# Fitting a minibinder to a diguanylate cyclase, substitution by substitution

An isoleucine on a strand of the target sits where two binder helices meet, touched by side chains from both. The target is a diguanylate cyclase from Thermodesulfobium acidiphilum, possibly a single domain of it, and the binder is a helical protein of 74 residues. All structures and binding effects described here are computer predictions, not laboratory measurements.

Target sequence: MDPVGVFVFDVDGMKLINDSLGHQAGDKALQGMAKILRKTFRKSDIVCRVGGDEFAILIPHASFNLMQILLERVKSIYLELKDKFDVPLYFSIGYSIGNTRDEEFENIFKRADISMYSNKFSKRNESYEKILKSIH

Starting binder: EEEEEEEEEEELKEQFEALLEILAKKSKSSKILRKFVKQAIINYEEEYKKRKKKNKSFSPEVLTKALELVEFIQ

Folding the sequences together gives this model.
Amino acid sequence: MDPVGVFVFDVDGMKLINDSLGHQAGDKALQGMAKILRKTFRKSDIVCRVGGDEFAILIPHASFNLMQILLERVKSIYLELKDKFDVPLYFSIGYSIGNTRDEEFENIFKRADISMYSNKFSKRNESYEKILKSIH
Amino acid sequence: EEEEEEEEEEELKEQFEALLEILAKKSKSSKILRKFVKQAIINYEEEYKKRKKKNKSFSPEVLTKALELVEFIQ
């Protein structure tokens, strides 16, 4: 079996959106995230909501090149759609690649989650400021 | 239409094969792995409904793999 890839996405600033614009706005942000993911990933990829603000995707036949292509595709689709959402949508991304013959799937997932968390923390003030500006 | 249906069936087969290979290791199961299995079953059910409206079915191979995943969830 080829390596598998894992992406993890987390919607930025959900508490701020919910507190400032209401829970319907938070739901619209999650719907927007899901729309971007459905347009980015192929039907052979398994797109799964794994938490309140978090999505994970399993890529059955991954390579480093494919993961880079998918990252660029996410950005392109986001730029195409971002102005069509009624809510300020920003998110953090992480990914990993691994072979399930060499390690447990949970380790591959954990690396992707850590990657996403690092991305989230490196830009949390920027995301927060952008959301505040769109509210005002 | 027939090419699109074969492509979608192959895509589901890829999801099932990946999950079944991971599960065959059986060293551990996890909450995250169960979530992916449940999502694959949902994807199968959505495609099954489309095919039922056209009075069509999946290949025996895909049906068998789908059942194996359902047993894992139970």
């Amino acid at each position: 079996m080829d390596p598998v890839g894992v992406f993890v996405f987390d919607v930025d600033g959900m508490k701020l959106i919910n507190d400032s614009l209401g829970h319907q706005a938070g739901d619209k942000a999650l719907q927007g995230m899901a729309k971007i993911l459905r347009k980015t990933f192929r039907k052979s990829d398994i797109v799964c909501r794994v938490g309140g603000d978090e999505f994970a995707i399993l890529i059955p036949h991954a390579s480093f090149n494919l993961m880079q292509i998918l990252l660029e595709r996410v950005k392109s689709i986001y730029l195409e759609l971002k102005d069509k959402f009624d809510v300020p949508l920003y998110f953090s991304i992480g990914y990993s690649i691994g072979n399930t013959r060499d390690e447990e799937f949970e380790n591959i997932f954990k690396r992707a989650d850590i990657s996403m968390y690092s991305n989230k923390f490196s830009k949390r003030n920027e995301s927060y400021e952008k959301i505040l500006k769109s509210i005002h | 239409e027939e090419e699109e249906e074969e492509e979608e069936e192959e895509e589901l087969k890829e999801q099932f094969e990946a999950l079944l290979e991971i599960l065959a290791k059986k060293s551990k199961s996890s909450k995250i792995l169960r979530k992916f299995v449940k999502q694959a079953i949902i994807n199968y059910e959505e495609e099954y409904k489309k095919r039922k409206k056209k009075n069509k079915s999946f290949s025996p191979e895909v049906l068998t793999k789908a059942l194996e995943l359902v047993e894992f969830i139970q």

That isoleucine is the target's I46. The binder's first helix runs past it and along the target's K43–S44 loop, while the second lies across the strands and reaches the helix carrying target F105. Each step changes the running best and is compared with it.

## Step 1: K25D, S30N and K35L

Binder K25, in the first helix, grazes target T100 and R101. S30, in the following loop, hydrogen-bonds to target E106, and K35, in the second helix, to the backbone of target V50.

With all three replaced, the design is expected to be a much weaker binder. D25 finds no lasting partner, N30 only brushes E106, and L35 rests against V50 with no side-chain donor to offer. Binder I32 also leaves target F105. The lost hydrogen bonds are a plausible cause.

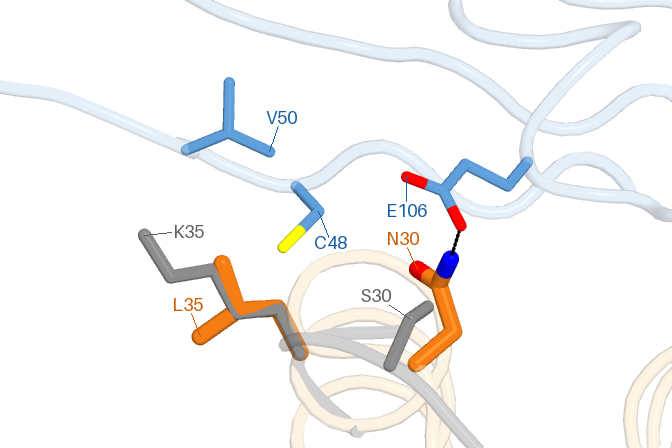
K35L and S30N near target C48, V50 and E106, with old side chains in gray, new ones in orange and target residues in blue. Throughout, dashed lines are the polar contacts of just the one model drawn; the discussion ignores those that don't recur across predictions.

## Step 2: E6L, E47A and T64S

Binder E6, E47 and T64 lie in the first, second and third helices, and none keeps contact with the target.

The variant is expected to be a stronger binder and becomes the running best. The new side chains also stay off the target. Elsewhere, binder A18 and I22 now meet target M1 and E21 hydrogen-bonds to its backbone, while binder E8 loses its salt bridge to target K43. The first helix may settle differently, but no single substitution can take the credit.

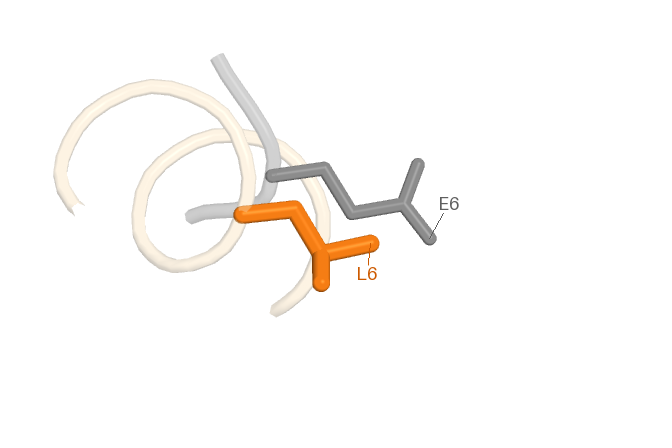
E6L, with no target residue close enough to draw.

## Step 3: Q15Y

Binder Q15, in the first helix, hydrogen-bonds to the backbone of target K43 and D45 and leans against S44 and I46.

Tyrosine here is expected to make a much weaker binder, and the complex can no longer be modelled reliably. A bulky, rigid ring probably cannot reproduce the way glutamine's amide reaches the loop backbone.

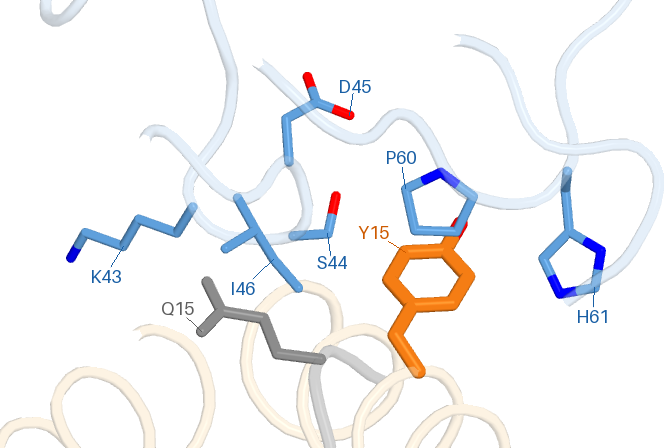
Q15Y beside target K43, S44, D45 and I46.

## Step 4: A18S, I22L and Q39F

In the binder's first helix, A18 touches target M1 and P60, and I22 touches M1 and F105. Q39, in the second, lies against target I46 and C48.

A much weaker binder is expected, and its placement is uncertain. Added polarity at 18, different branching at 22 or extra bulk at 39 could each disturb the fit.

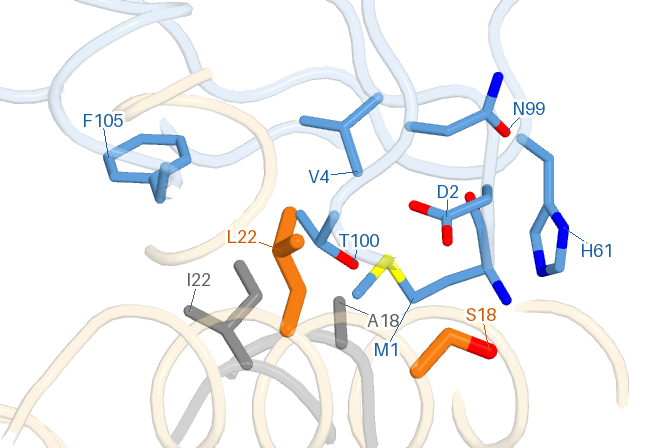
I22L and A18S, laid onto the earlier design's pose, near target M1, H61, T100 and F105.

## Step 5: E11Y, K26N and F36M

Binder E11, in the first helix, rests against target K43 and S44, and the loop residue K26 forms a salt bridge with target E104. F36, in the second helix, nestles among target I46, C48, A56, I57, L58 and F105.

This combination is expected to be a weaker binder. Y11 moves to target R42, and N26 trades the salt bridge for a hydrogen bond to the F105 backbone. M36 keeps most of the pocket but misses I57, while binder Q15 loses its bond to the K43 backbone and gains one to D45. Flexible methionine may fill the pocket less well than a ring, though the other substitutions could matter as much.

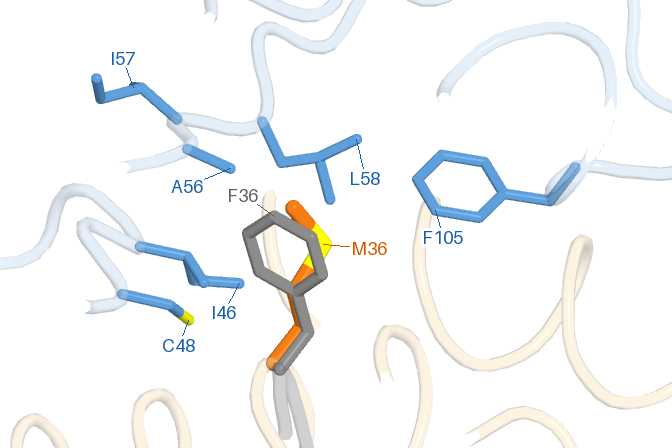
F36M among target I46, C48, A56, I57, L58 and F105.

## Step 6: L19V, L33F and A40L

Binder L19, in the first helix, sits against target I46. In the second, L33 skims target F105 and A40 skims I46.

The result is expected to be a much weaker binder. F33 does engage F105, but the shorter V19 only grazes I46 and L58, L40 adds little, and binder Q39 slips off I46. Poorer packing around that isoleucine probably outweighs the aromatic contact.

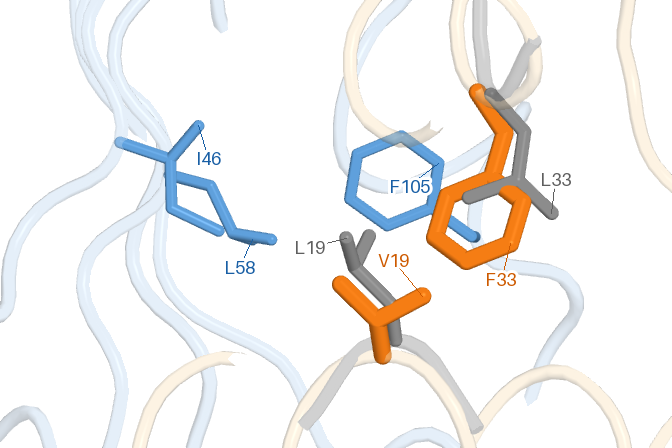
L19V and L33F near target I46, L58 and F105.

## Step 7: F72I

Binder F72, in the third helix, has no persistent contact with the target.

Predicted binding is essentially unchanged, so the running best keeps F72. Isoleucine stays clear of the target too, and either hydrophobic residue seems to serve.

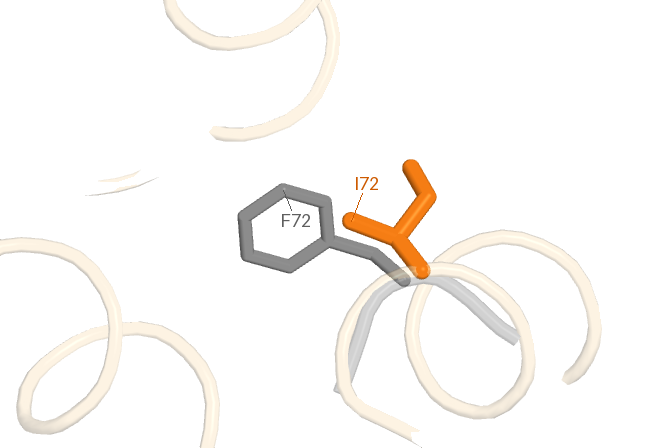
F72I, with no target residue near enough to show.

## Step 8: E11K, S30N and I32M

Binder E11 touches target K43 and S44, and S30 touches E106. I32, early in the second helix, fits against target V50, F105 and F109.

Together these are expected to give a much weaker binder, with no dependable docking position. Lysine might repel target K43, and methionine might suit the hydrophobic patch less well. S30N also appeared in step 1, but again has company here.

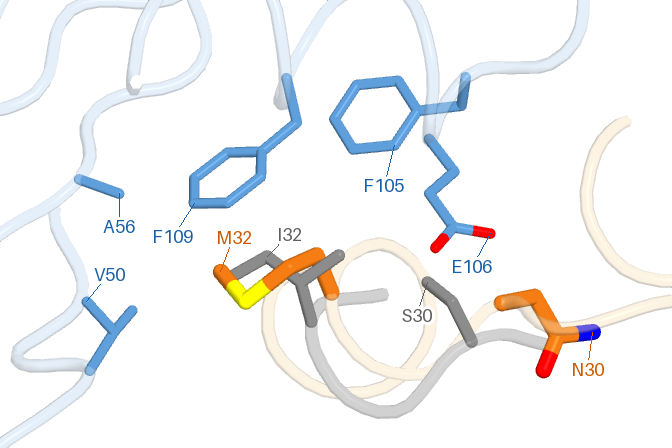
I32M and S30N near target V50, F105, E106 and F109.

## Step 9: S30R, I32M and L33V

These substitutions cluster where the binder's loop enters its second helix. S30 meets target E106, I32 covers V50, F105 and F109, and L33 lightly touches F105.

Again the design is expected to be a much weaker binder, and its position is unresolved. Arginine could in principle pair with E106, but this corner may need the compact serine and the original hydrophobic shapes.

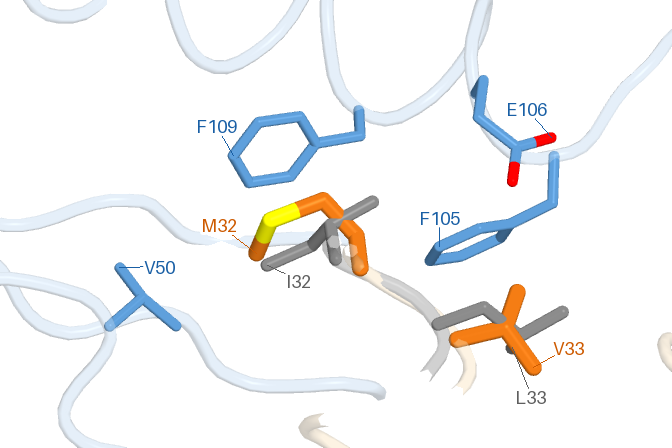
S30R's companions I32M and L33V near target V50, F105, E106 and F109.

## Step 10: Q39E

Binder Q39 lies over target I46 and C48.

Glutamate in its place is expected to make a weaker binder. It touches the same residues with nearly the same shape, so the likely cost is its charge, which is partly shielded from water by a nonpolar surface.

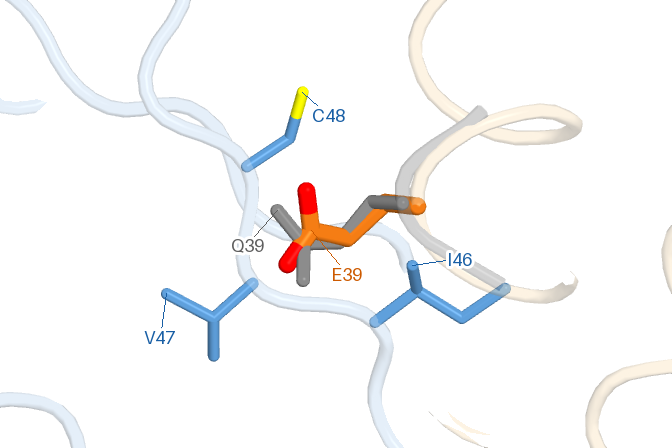
Q39E over target I46, V47 and C48.

## Step 11: E14Q

Binder E14, in the first helix, touches target S44.

The variant is expected to bind about as well as the running best and is not carried forward. Q14 keeps the contact and adds a hydrogen bond to S44, which may bring little because water can satisfy the same groups.

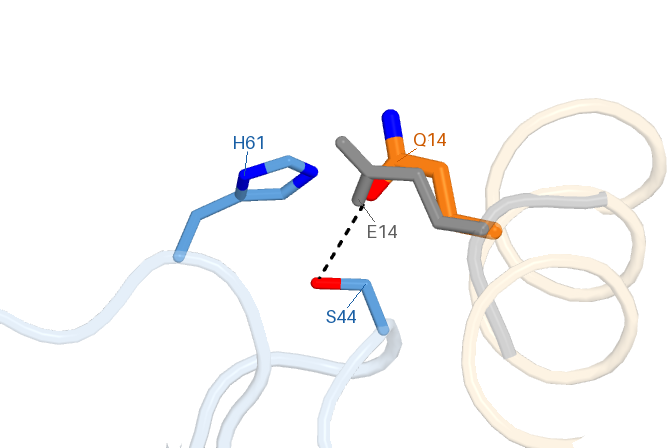
E14Q beside target S44 and H61.

## Step 12: E14S, L19Q and F36W

Binder E14 contacts target S44, L19 contacts I46, and F36 occupies the pocket between the target's strands and F105.

The expectation is a much weaker binder, with no trustworthy model of the complex. Tryptophan may be too large for the pocket, and glutamine brings a polar group to hydrophobic I46. Their effects cannot be separated from each other or from E14S.

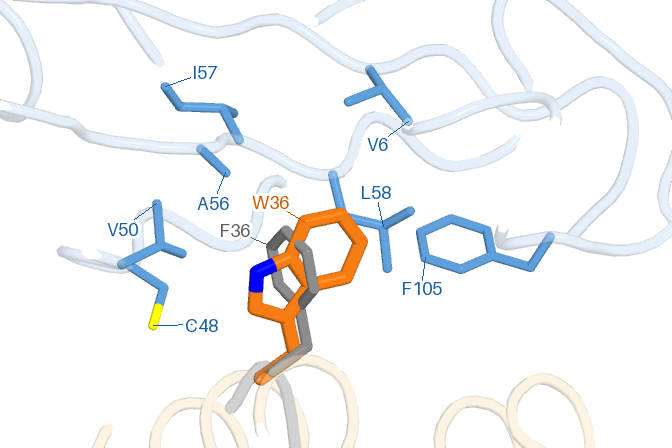
F36W among target C48, V50, A56, I57, L58 and F105.

## Step 13: A40L

Binder A40, which just reaches target I46, now changes alone.

Leucine is expected to yield a weaker binder. L40 makes fuller contact with I46, and binder K26 rests against target E104. However, binder L19 loses I46, E14 loses target S44 and A18 loses target M1. The extra bulk seems to nudge the first helix away.

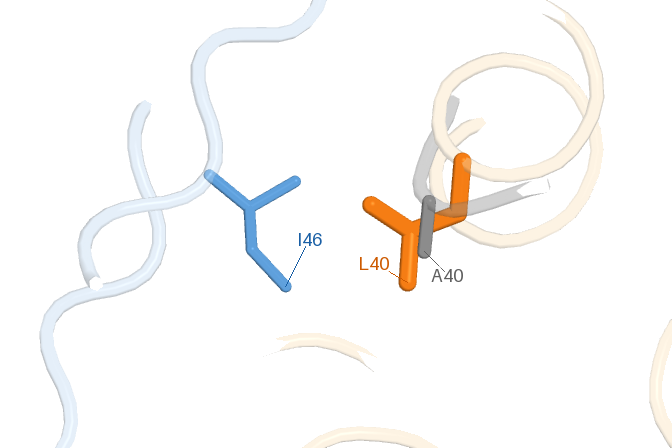
A40L next to target I46.

## Step 14: E11V, E14K and Q15N

All three binder residues face the same target loop. E11 touches K43 and S44, E14 touches S44, and Q15 bonds to the backbone of K43 and D45.

This design is expected to be a much weaker binder. V11 keeps only K43, K14 loses contact, and N15 touches I46 without the hydrogen bonds. Farther along, the helix loses contacts with target M1 and D2. Asparagine is probably too short to reach the backbone, although its neighbors may contribute.

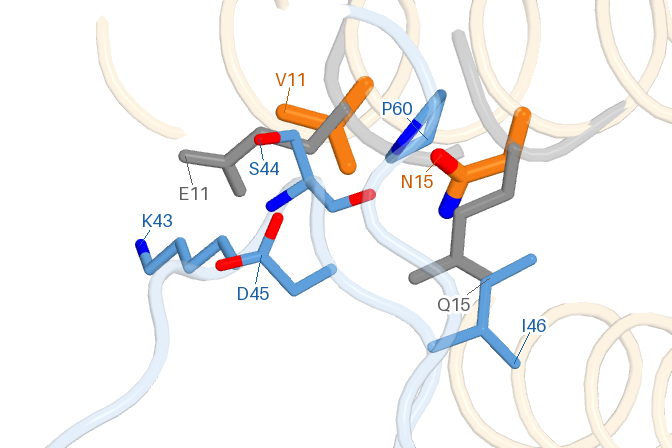
Q15N and E11V near target K43, S44, D45 and I46.

## Step 15: Q15E, K25E and I73L

Binder Q15 holds the target's loop backbone, while K25 in the running best forms a salt bridge with target D2 and a hydrogen bond with T100. I73, in the third helix, is off the interface.

A much weaker binder is expected here too. The binder shifts, none of the new residues holds the target, and binder E11 and E14 leave the loop. Glutamate lacks glutamine's hydrogen-bond donor at 15 and probably repels D2 from position 25.

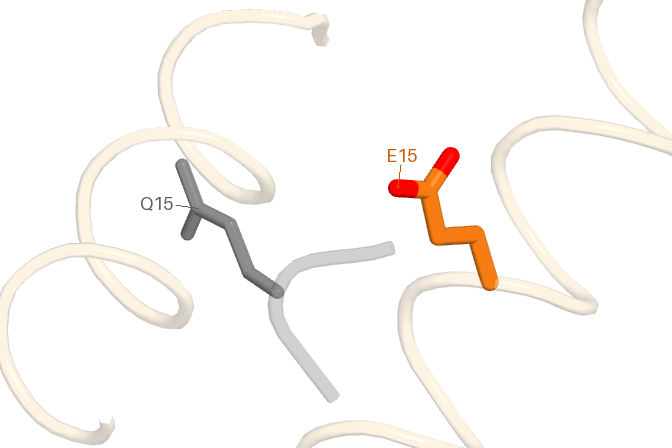
Q15E, with the old binder laid onto the new pose and no target residue close enough to draw.

## Step 16: E11A

Binder E11 rests against target K43 and S44 without forming a salt bridge.

With alanine, the design is expected to be a stronger binder and becomes the running best. A11 touches the same residues, so contacts alone do not explain the gain. A small, helix-favoring residue may sit more easily against the loop.

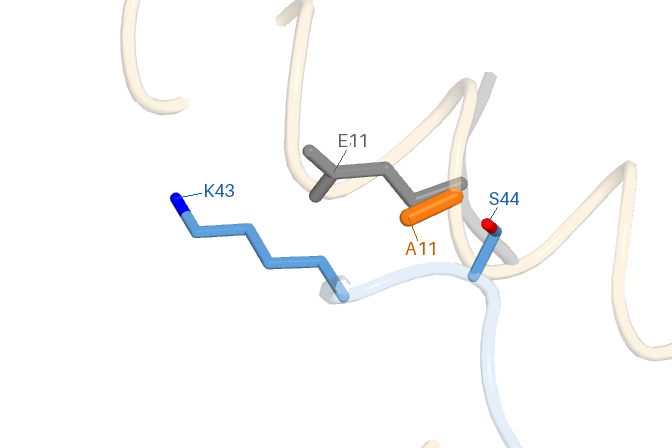
E11A beside target K43 and S44.

## The final design

The best design overall carries E6L, E11A, E47A and T64S. Its interface is modelled with confidence, and it is expected to be a much stronger binder than the starting design.

Final binder: EEEEELEEEEALKEQFEALLEILAKKSKSSKILRKFVKQAIINYEEAYKKRKKKNKSFSPEVLSKALELVEFIQ

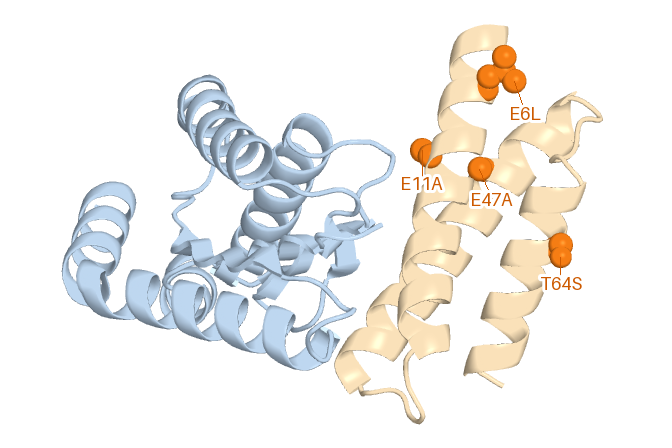
The final complex, with the target in pale blue, the binder in pale orange and side chains that differ from the start as orange spheres.

## What this target wants

The predictions favor a hydrophobic center: binder F36 in the pocket by target L58 and F105, L19 against I46, I22 against M1 and F105, and I32 over V50 and F109. Evidence for these side chains comes from combined substitutions, so their individual importance is less certain.

Single substitutions speak more clearly. They favor glutamine at binder position 15, bonding to the target's loop backbone, neutral glutamine at 39, and small alanines at 11 and 40. Position 14 accepts glutamate or glutamine. Around the rim, the favored design pairs binder K25 with target D2, K26 with E104 and E106, S30 with E106, and K35 with the V50 backbone.

The changes to avoid, by these predictions, are a bulky ring at 15, a negative charge over target I46 and C48, and extra bulk at 40, where a better local contact comes at the expense of the neighboring helix.